Engineer: The target is precorrin-6A reductase from Alphaproteobacteria, possibly a single domain of it, and the binder is a nanobody.

Target sequence: MTAKADHILLLAGTSEARQLAGTLAETFPESRLSASFAGAVRDLPDLGVPTRVGGFGGTKGLLAFMRHEGITVIVDATHPFAAQMSRNAAEAAKMLKVPLVRLERPCWHPGEADAWTNVLSMDDAAEALPDGARAFLAIGRKEIERFTHRNDIFGLVRMIEPPKTRLPSAWELILSRPPASADDEVSLFLEKNITHVVTKNSGGSRSYAKIEAARVLKLPVIMIARPELPEAETAPTNSALVDRLRQILARGS

Starting nanobody: QVQLVESGGGLVQAGGSLRLSCAASGFTLSINITHWYRQAPGKEREWVAAILADGSGTHYADSVKGRFTISRDNAKNTVYLQMNSLKPEDTAVYYCNVRVYLDKIYVEIYWGQGTQVTVSA

Structure prediction before any mutation:
């Protein structure tokens, strides 16, 4: 029993974050660990650690939670596009003077065979599509409504759960996880006569198949850049994050 | 003056073969991806096969794999679809399609007028 054990708050939003929760619990058994998921994820995995779901109510709510629970370090493992949560976390960490480390995997970068147009927002992406495009829309269920005003295009939308907004009747919704194989994506894009791919720059390998398929088929890609985030210490992998956290927790003891 | 012209359709008995051609004028097929689609009466158009630019690869719908072969003759600016072991279910109007990208975003889509394939039982 330690009277001054650290309490790690893990803000989780990716598959890396799910793995990280288990790794942190095993690596730092003397520390308390709380995992927090934002939003209404219906298939919340059993992480084997105390878990909460839902927002905090902005920076103020996050501060109150951190004070009440005695949080001594924040790990921001949210999706790269979860900008508001990352901003709230950075602000709260600064105000409470607790360390924050952000898990931030590298962006995708185009190769010579890629035809990317980088845009800064969902609205810019929707406007970049030419008239009559047949677009594969690899974006989130919350963001899809930014595109639904385009009555002149066909949208092929893939999601795990149905969108909250009604899609245009000409569009097609596929309820499934992304395939691991680029060949499966190539076949889908050919079958649906896709002309453009619209995607967030998520990075990593799990959703890269659509980029490889666009490359093979010479399809234009409208790539939505990650939002700017407040400066924070970052780690590109779970392993690097654990190493850095080890250093942080050693200093505090 | 950009045109795609399909030819080679006709009536054939089940188990027979046909070779379709898609000849292009006004642009070069070898630097573009060429697709074959087909549309049976009362059905939606479905993708059949594609040949990638430079002949780097070919792709087929599951329903035609092993029976159909897509190829290109660059000297004649023509793409072919060799259809073997034809079934009555292959009866459709077959269309050639090419997408020509003007830059990183804008695309022109060209369709031929189609060629009828009829496979009798």
């Amino acid at each position: 029993m330690t009277a001054k054990a650290d309490h790690i708050l893990l803000l989780a939003g990716t598959s890396e974050a799910r793995q990280l929760a288990g790794t942190l619990a095993e690596t730092f058994p003397e520390s308390r660990l709380s995992a927090s998921f934002a939003g209404a994820v219906r298939d919340l995995p059993d992480l084997g650690v105390p878990t909460r779901v839902g927002g905090f109510g902005g920076t103020k709510g996050l501060l109150a939670f951190m004070r009440h629970e005695g949080i001594t370090v924040i790990v921001d493992a949210t999706h790269p596009f979860a900008a508001q949560m990352s901003r709230n976390a950075a602000e709260a960490a600064k105000m409470l003077k607790v360390p924050l480390v952000r898990l931030e995997r590298p962006c995708w970068h185009p190769g010579e065979a890629d035809a990317w147009t980088n845009v800064l927002s969902m609205d810019d992406a929707a406007e970049a599509l030419p008239d009559g495009a047949r677009a594969f829309l690899a974006i989130g269920r919350k963001e899809i409504e930014r595109f639904t005003h385009r009555n002149d295009i066909f949208g092929l939308v893939r999601m795990i759960e149905p969108p909250k907004t009604r899609l245009p009747s000409a569009w097609e919704l596929i309820l499934s996880r992304p395939p691991a194989s680029a060949d499966d994506e190539v076949s889908l894009f050919l079958e649906k006569n896709i002309t453009h791919v619209v995607t967030k720059n998520s990075g990593g390998s799990r959703s890269y198949a659509k980029i490889e398929a666009a490359r093979v088929l010479k399809l234009p890609v409208i790539m939505i850049a990650r939002p700017e985030l407040p400066e924070a210490e970052t780690a590109p992998t779970n392993s690097a994050l654990v190493d850095r956290l080890r250093q942080i927790l050693a200093r505090g003891s | 003056q950009v045109q795609l012209v399909e030819s080679g359709g006709g009536l054939v008995q089940a188990g027979g073969s046909l070779r379709l051609s898609c000849a292009a004028s006004g642009f070069t097929l070898s630097i573009n991806i060429t697709h074959w689609y087909r549309q049976a009466p009362g059905k939606e158009r479905e993708w059949v096969a594609a040949i990638l630019a430079d002949g780097s690869g070919t792709h087929y719908a599951d329903s035609v794999k092993g029976r159909f072969t897509i190829s290109r003759d660059n000297a004649k600016n023509t793409v072919y679809l060799q259809m073997n072991s034809l079934k009555p279910e292959d009866t459709a109007v077959y269309y050639c399609n090419v997408r020509v990208y003007l830059d990183k975003i804008y695309v022109e889509i060209y369709w031929g007028q189609g060629t009828q394939v009829t496979v009798s039982a």

Where do they meet?

Analyst: On a patch of helix, strand and loop. Numbering runs sequentially along each chain, without an antibody scheme. The nanobody's Y37, W47, A50 and H59 gather around target L190, and its I33 rests on target L217. In CDR3, R99 hydrogen-bonds to target N193 and I194, Y101 to the target's T195 backbone, and I105 to target H196. All structures and binding effects here are computed predictions, not measurements.

Engineer: What does I109T do?

Analyst: It scores below the starting design, our current lead. This CDR3 isoleucine only grazes target T195, and threonine makes no lasting contact. Binder R99 also stops packing against target N193, so the cost may be indirect.

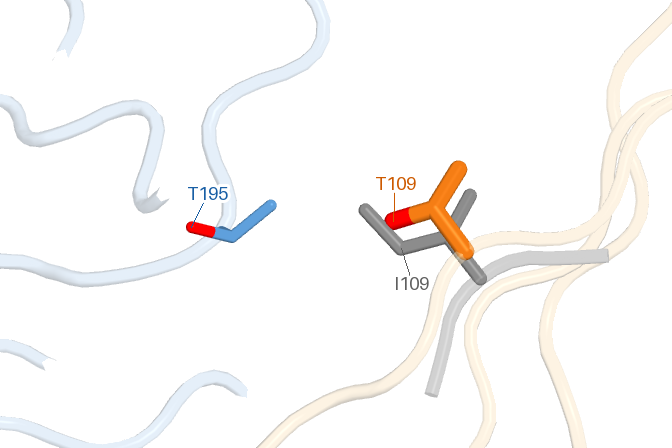
I109T near target T195, with the old side chain gray, the new one orange and target residues blue. In every panel, a dashed line is a polar contact in that particular model; the description keeps to bonds found in a majority of the models.

Engineer: And D54T with Y101W?

Analyst: The pair is expected to hurt badly, and no reliable pose emerges. Binder D54 merely brushes target K218, whereas Y101 bonds to the target's T195 backbone and lies against P220. Tryptophan may not fit there, but neither substitution is isolated.

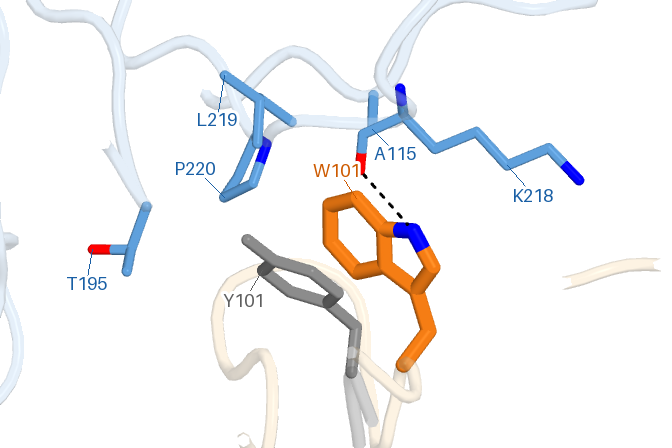
Y101W beside target T195, L219 and P220.

Engineer: How about K104F and I109Q?

Analyst: This candidate scores far below the current lead, with no trustworthy placement. Binder K104 skims target A115, W116, T117 and P220, and I109 skims target T195. Such light contacts don't explain the drop.

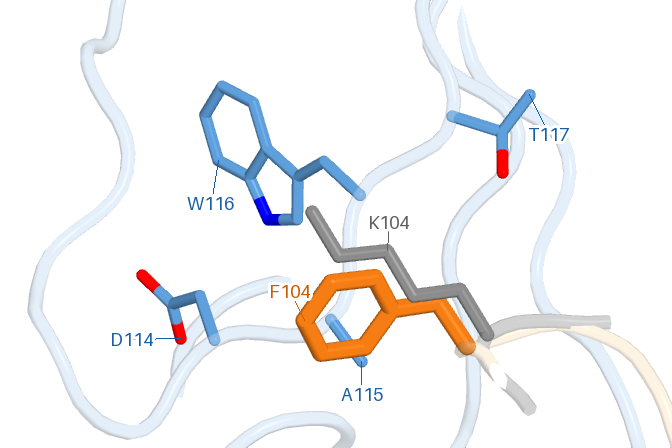
K104F near target A115, W116 and T117.

Engineer: What about A50T, L52T and N97I?

Analyst: Together they are expected to hurt greatly, leaving the pose uncertain. Binder A50 sits against target L190, where a branched threonine might crowd it. Binder L52 lightly touches target V216 and L217, and binder N97 grazes target N193. Any of the three could be responsible.

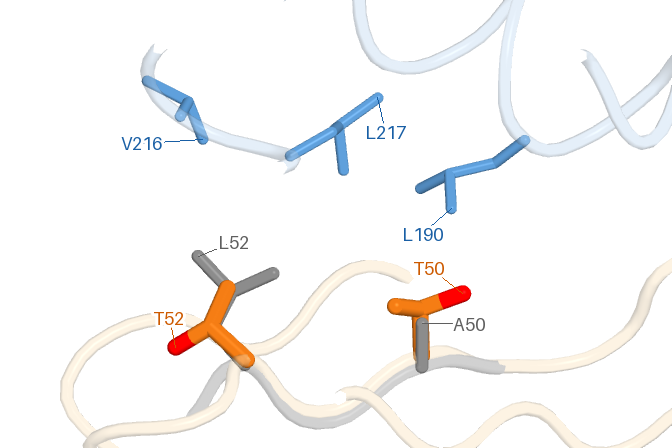
A50T and L52T laid onto the earlier design's pose, near target L190, V216 and L217.

Engineer: Suppose we take I33G with Y101G?

Analyst: That scores far below the current lead, without a dependable pose. Glycine removes the side chains that meet target L217, T195 and P220. It may also loosen both binder loops.

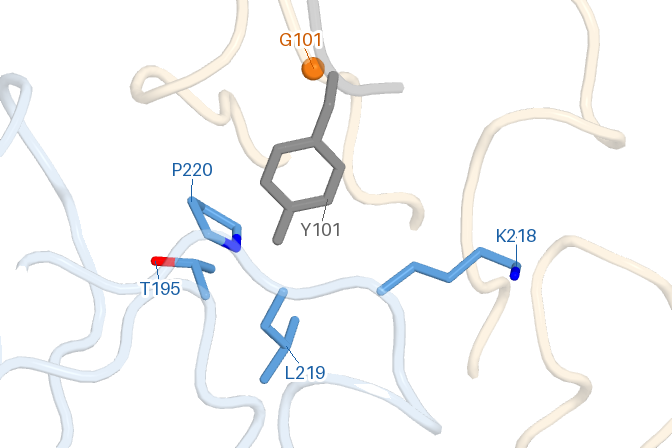
Y101G beside target T195, L219 and P220.

Engineer: And K104A alone?

Analyst: A large drop: it scores well below the current lead and cannot be placed with confidence. The lysine's faint contacts around target W116 don't account for that. Its charge or length may help hold CDR3 in position.

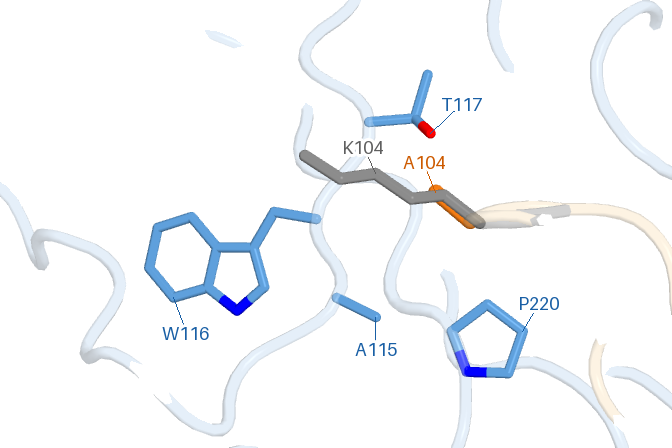
K104A near target A115, W116, T117 and P220.

Engineer: What happens with I33V, L52E and K104I?

Analyst: They are expected to hurt severely, and no convincing pose remains. Valine shortens the side chain on target L217, glutamate brings charge near hydrophobic target V216 and L217, and the binder's lysine is gone. Losing that lysine might suffice, given K104A.

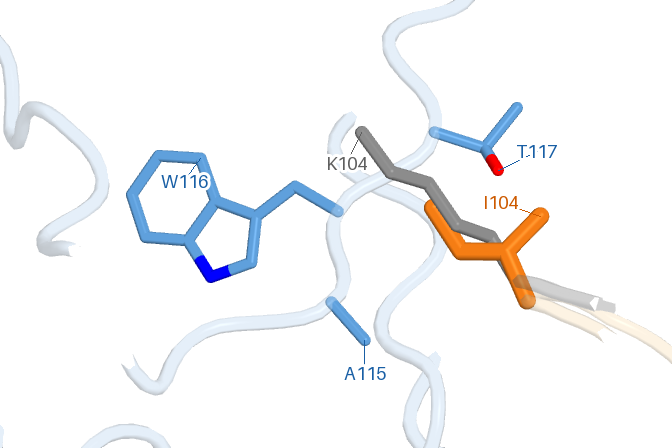
K104I near target A115, W116 and T117.

Engineer: What does K104G do?

Analyst: It too scores far below the current lead, with its placement unresolved. Alanine and glycine each cost heavily alone, which suggests the lysine matters more than its slight contact near target W116 implies.

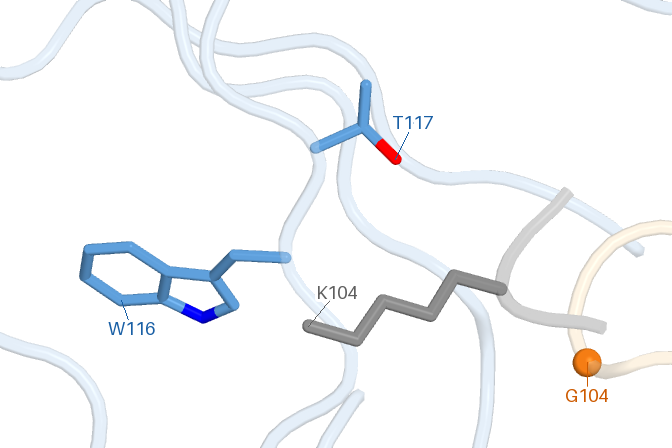
K104G near target W116 and T117.

Engineer: How do A50R and Y101H fare?

Analyst: Far below the current lead is where they score, with no credible pose. Arginine puts a long, charged group where alanine meets target L190, and histidine may not reach the target's T195 backbone as tyrosine does. Their effects can't be separated.

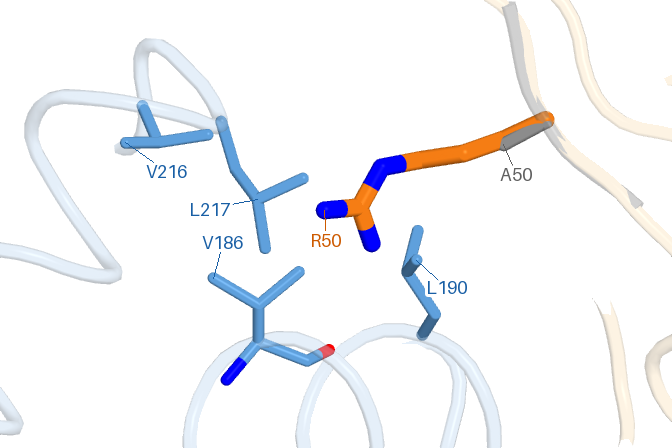
A50R laid onto the earlier design's pose, near target V186, L190, V216 and L217.

Engineer: And V107F?

Analyst: It is expected to help, and becomes the current lead. The CDR3 valine hardly reaches target H196, while phenylalanine nestles against target P130, A133, T195 and H196. The broad ring plausibly fills space that valine leaves empty. Binder L52 and Y101 gain packing on target L190 and L219 respectively, and binder K104 now bonds to the target's W116 backbone. Binder R99 loses its packing on target N193.

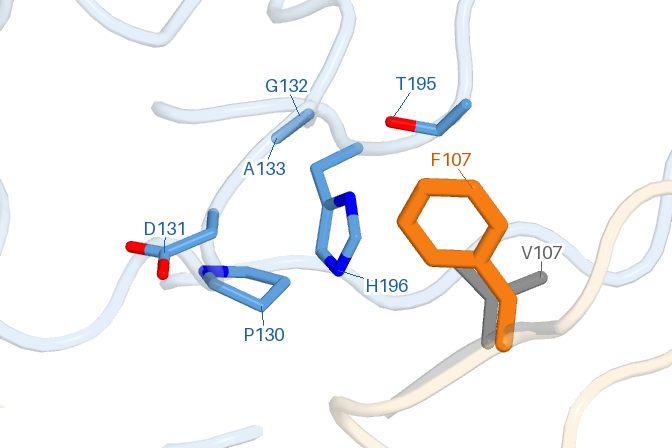
V107F among target P130, A133, T195 and H196.

Engineer: With F107 kept, what does I105L do?

Analyst: It scores level with the current lead and isn't adopted. Leucine trades target P130 for T117 and I222, keeping the backbone hydrogen bond to target H196. Binder Y101 and K104 lose some packing. Either hydrophobic shape seems acceptable.

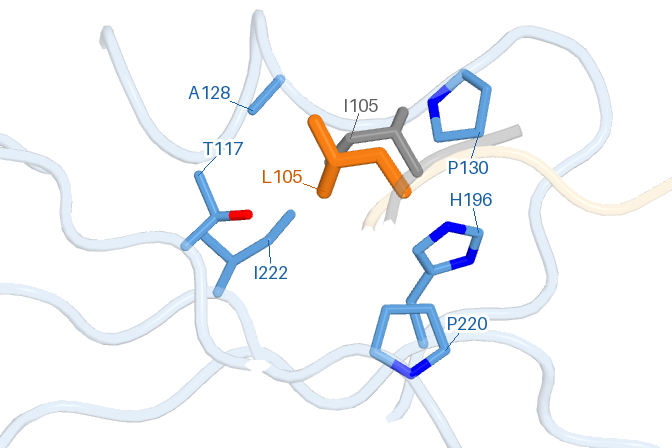
I105L among target T117, P130, H196 and I222.

Engineer: What if I105L comes with I33V and D54G?

Analyst: No real change is expected, so the current lead stays. Valine still meets target L217, and leucine lies against target A128 and I222. Glycine gives up the salt bridge that binder D54 makes with target K218 in the current lead, and binder L52 and K104 lose packing. Those contacts may be dispensable, or their loss offset.

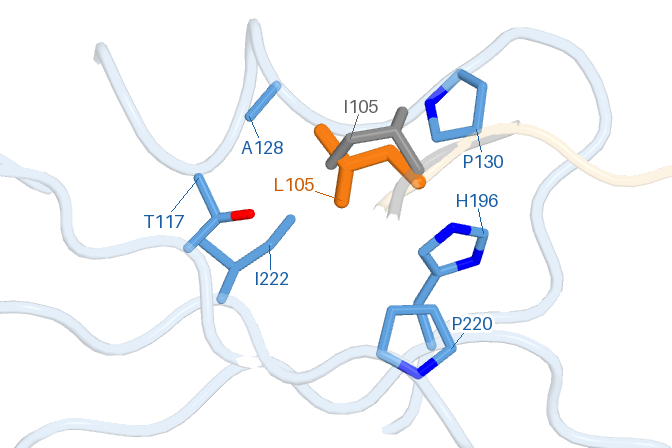
I105L among target A128, P130, H196 and I222.

Engineer: How about R99I with I109N?

Analyst: This candidate scores above the current lead and replaces it. Isoleucine forfeits arginine's hydrogen bonds to target N193 and I194 but still presses against T195. Binder N109 just reaches target N193, where I109 had no stable contact. Binder N97 now bonds to target N193 and F107 gains target G132, though K104 loses its bond to target W116. Removing arginine may open room for smaller polar partners, but neither substitution earns credit alone.

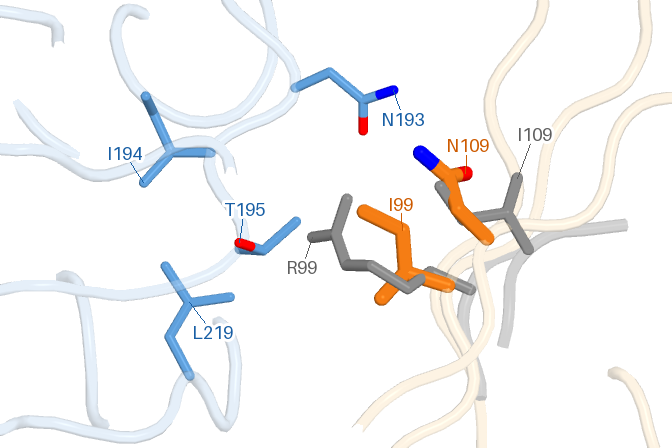
R99I and I109N near target N193, I194 and T195.

Engineer: On that design, what does D54Y do?

Analyst: It scores about even, and is left out. Aspartate has no persistent contact in this lead, while tyrosine leans on target K218. The added contact brings no predicted gain, suggesting a peripheral position.

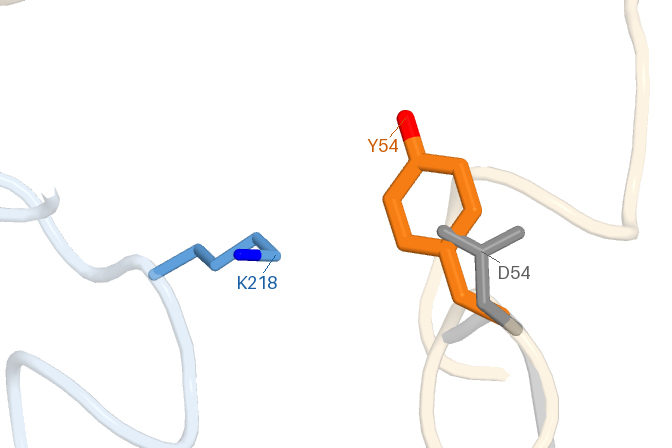
D54Y beside target K218.

Engineer: And I33V, I105L and Y106N?

Analyst: The combination is expected to help, and becomes the current lead. Valine loosens contact with target L190 and L217, and asparagine barely reaches target P130, where tyrosine rested. Leucine exchanges target P130 for A128, retaining T117, I222 and the bond to H196. Binder Y37 and K104 regain hydrogen bonds to target N193 and W116 respectively, and binder A53 meets target K218, while Y101 sheds some packing. Y106N is the new ingredient, but the background has changed too, so credit remains shared.

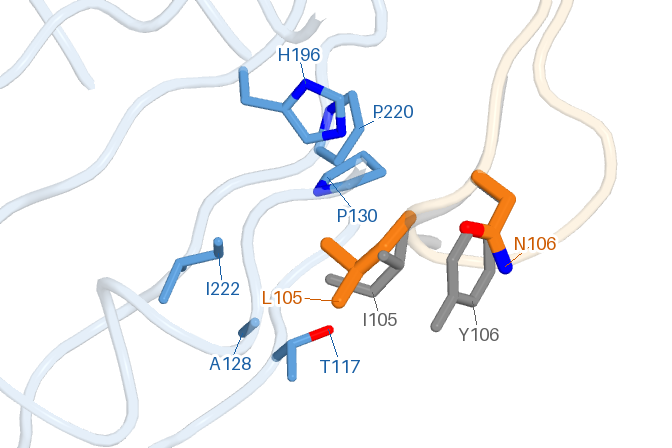
I105L and Y106N near target T117, A128, P130 and I222.

Engineer: Which design is best overall?

Analyst: That one, carrying I33V, R99I, I105L, Y106N, V107F and I109N. It scores far above the start, with a confidently predicted interface.

Final nanobody: QVQLVESGGGLVQAGGSLRLSCAASGFTLSINVTHWYRQAPGKEREWVAAILADGSGTHYADSVKGRFTISRDNAKNTVYLQMNSLKPEDTAVYYCNVIVYLDKLNFENYWGQGTQVTVSA

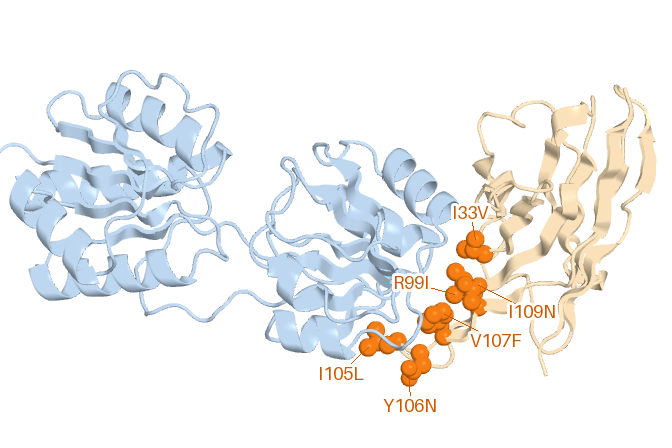
The whole final complex, with the target pale blue, the binder pale orange and side chains that differ from the start as orange spheres.

Engineer: So what does this target want from a binder?

Analyst: The predictions favor enclosing target L190 with the binder's H35, Y37, W47, H59 and a small A50. Target N193 suits neutral hydrogen-bonding partners: binder Y37, N97 and N109. In CDR3, they favor an aromatic ring at 107 against target P130 and H196, the clearest single gain. The best design also has isoleucine at 99 on target T195, tyrosine at 101 reaching the target's T195 backbone and P220, and a branched hydrophobic residue at 105, whose backbone bonds to target H196.

Binder position 54 appears tolerant, and 106 can do without a ring. The predictions argue against replacing binder K104, and against threonine alone at 109. They also discourage replacing Y101 or enlarging A50, though those substitutions appear only in combinations.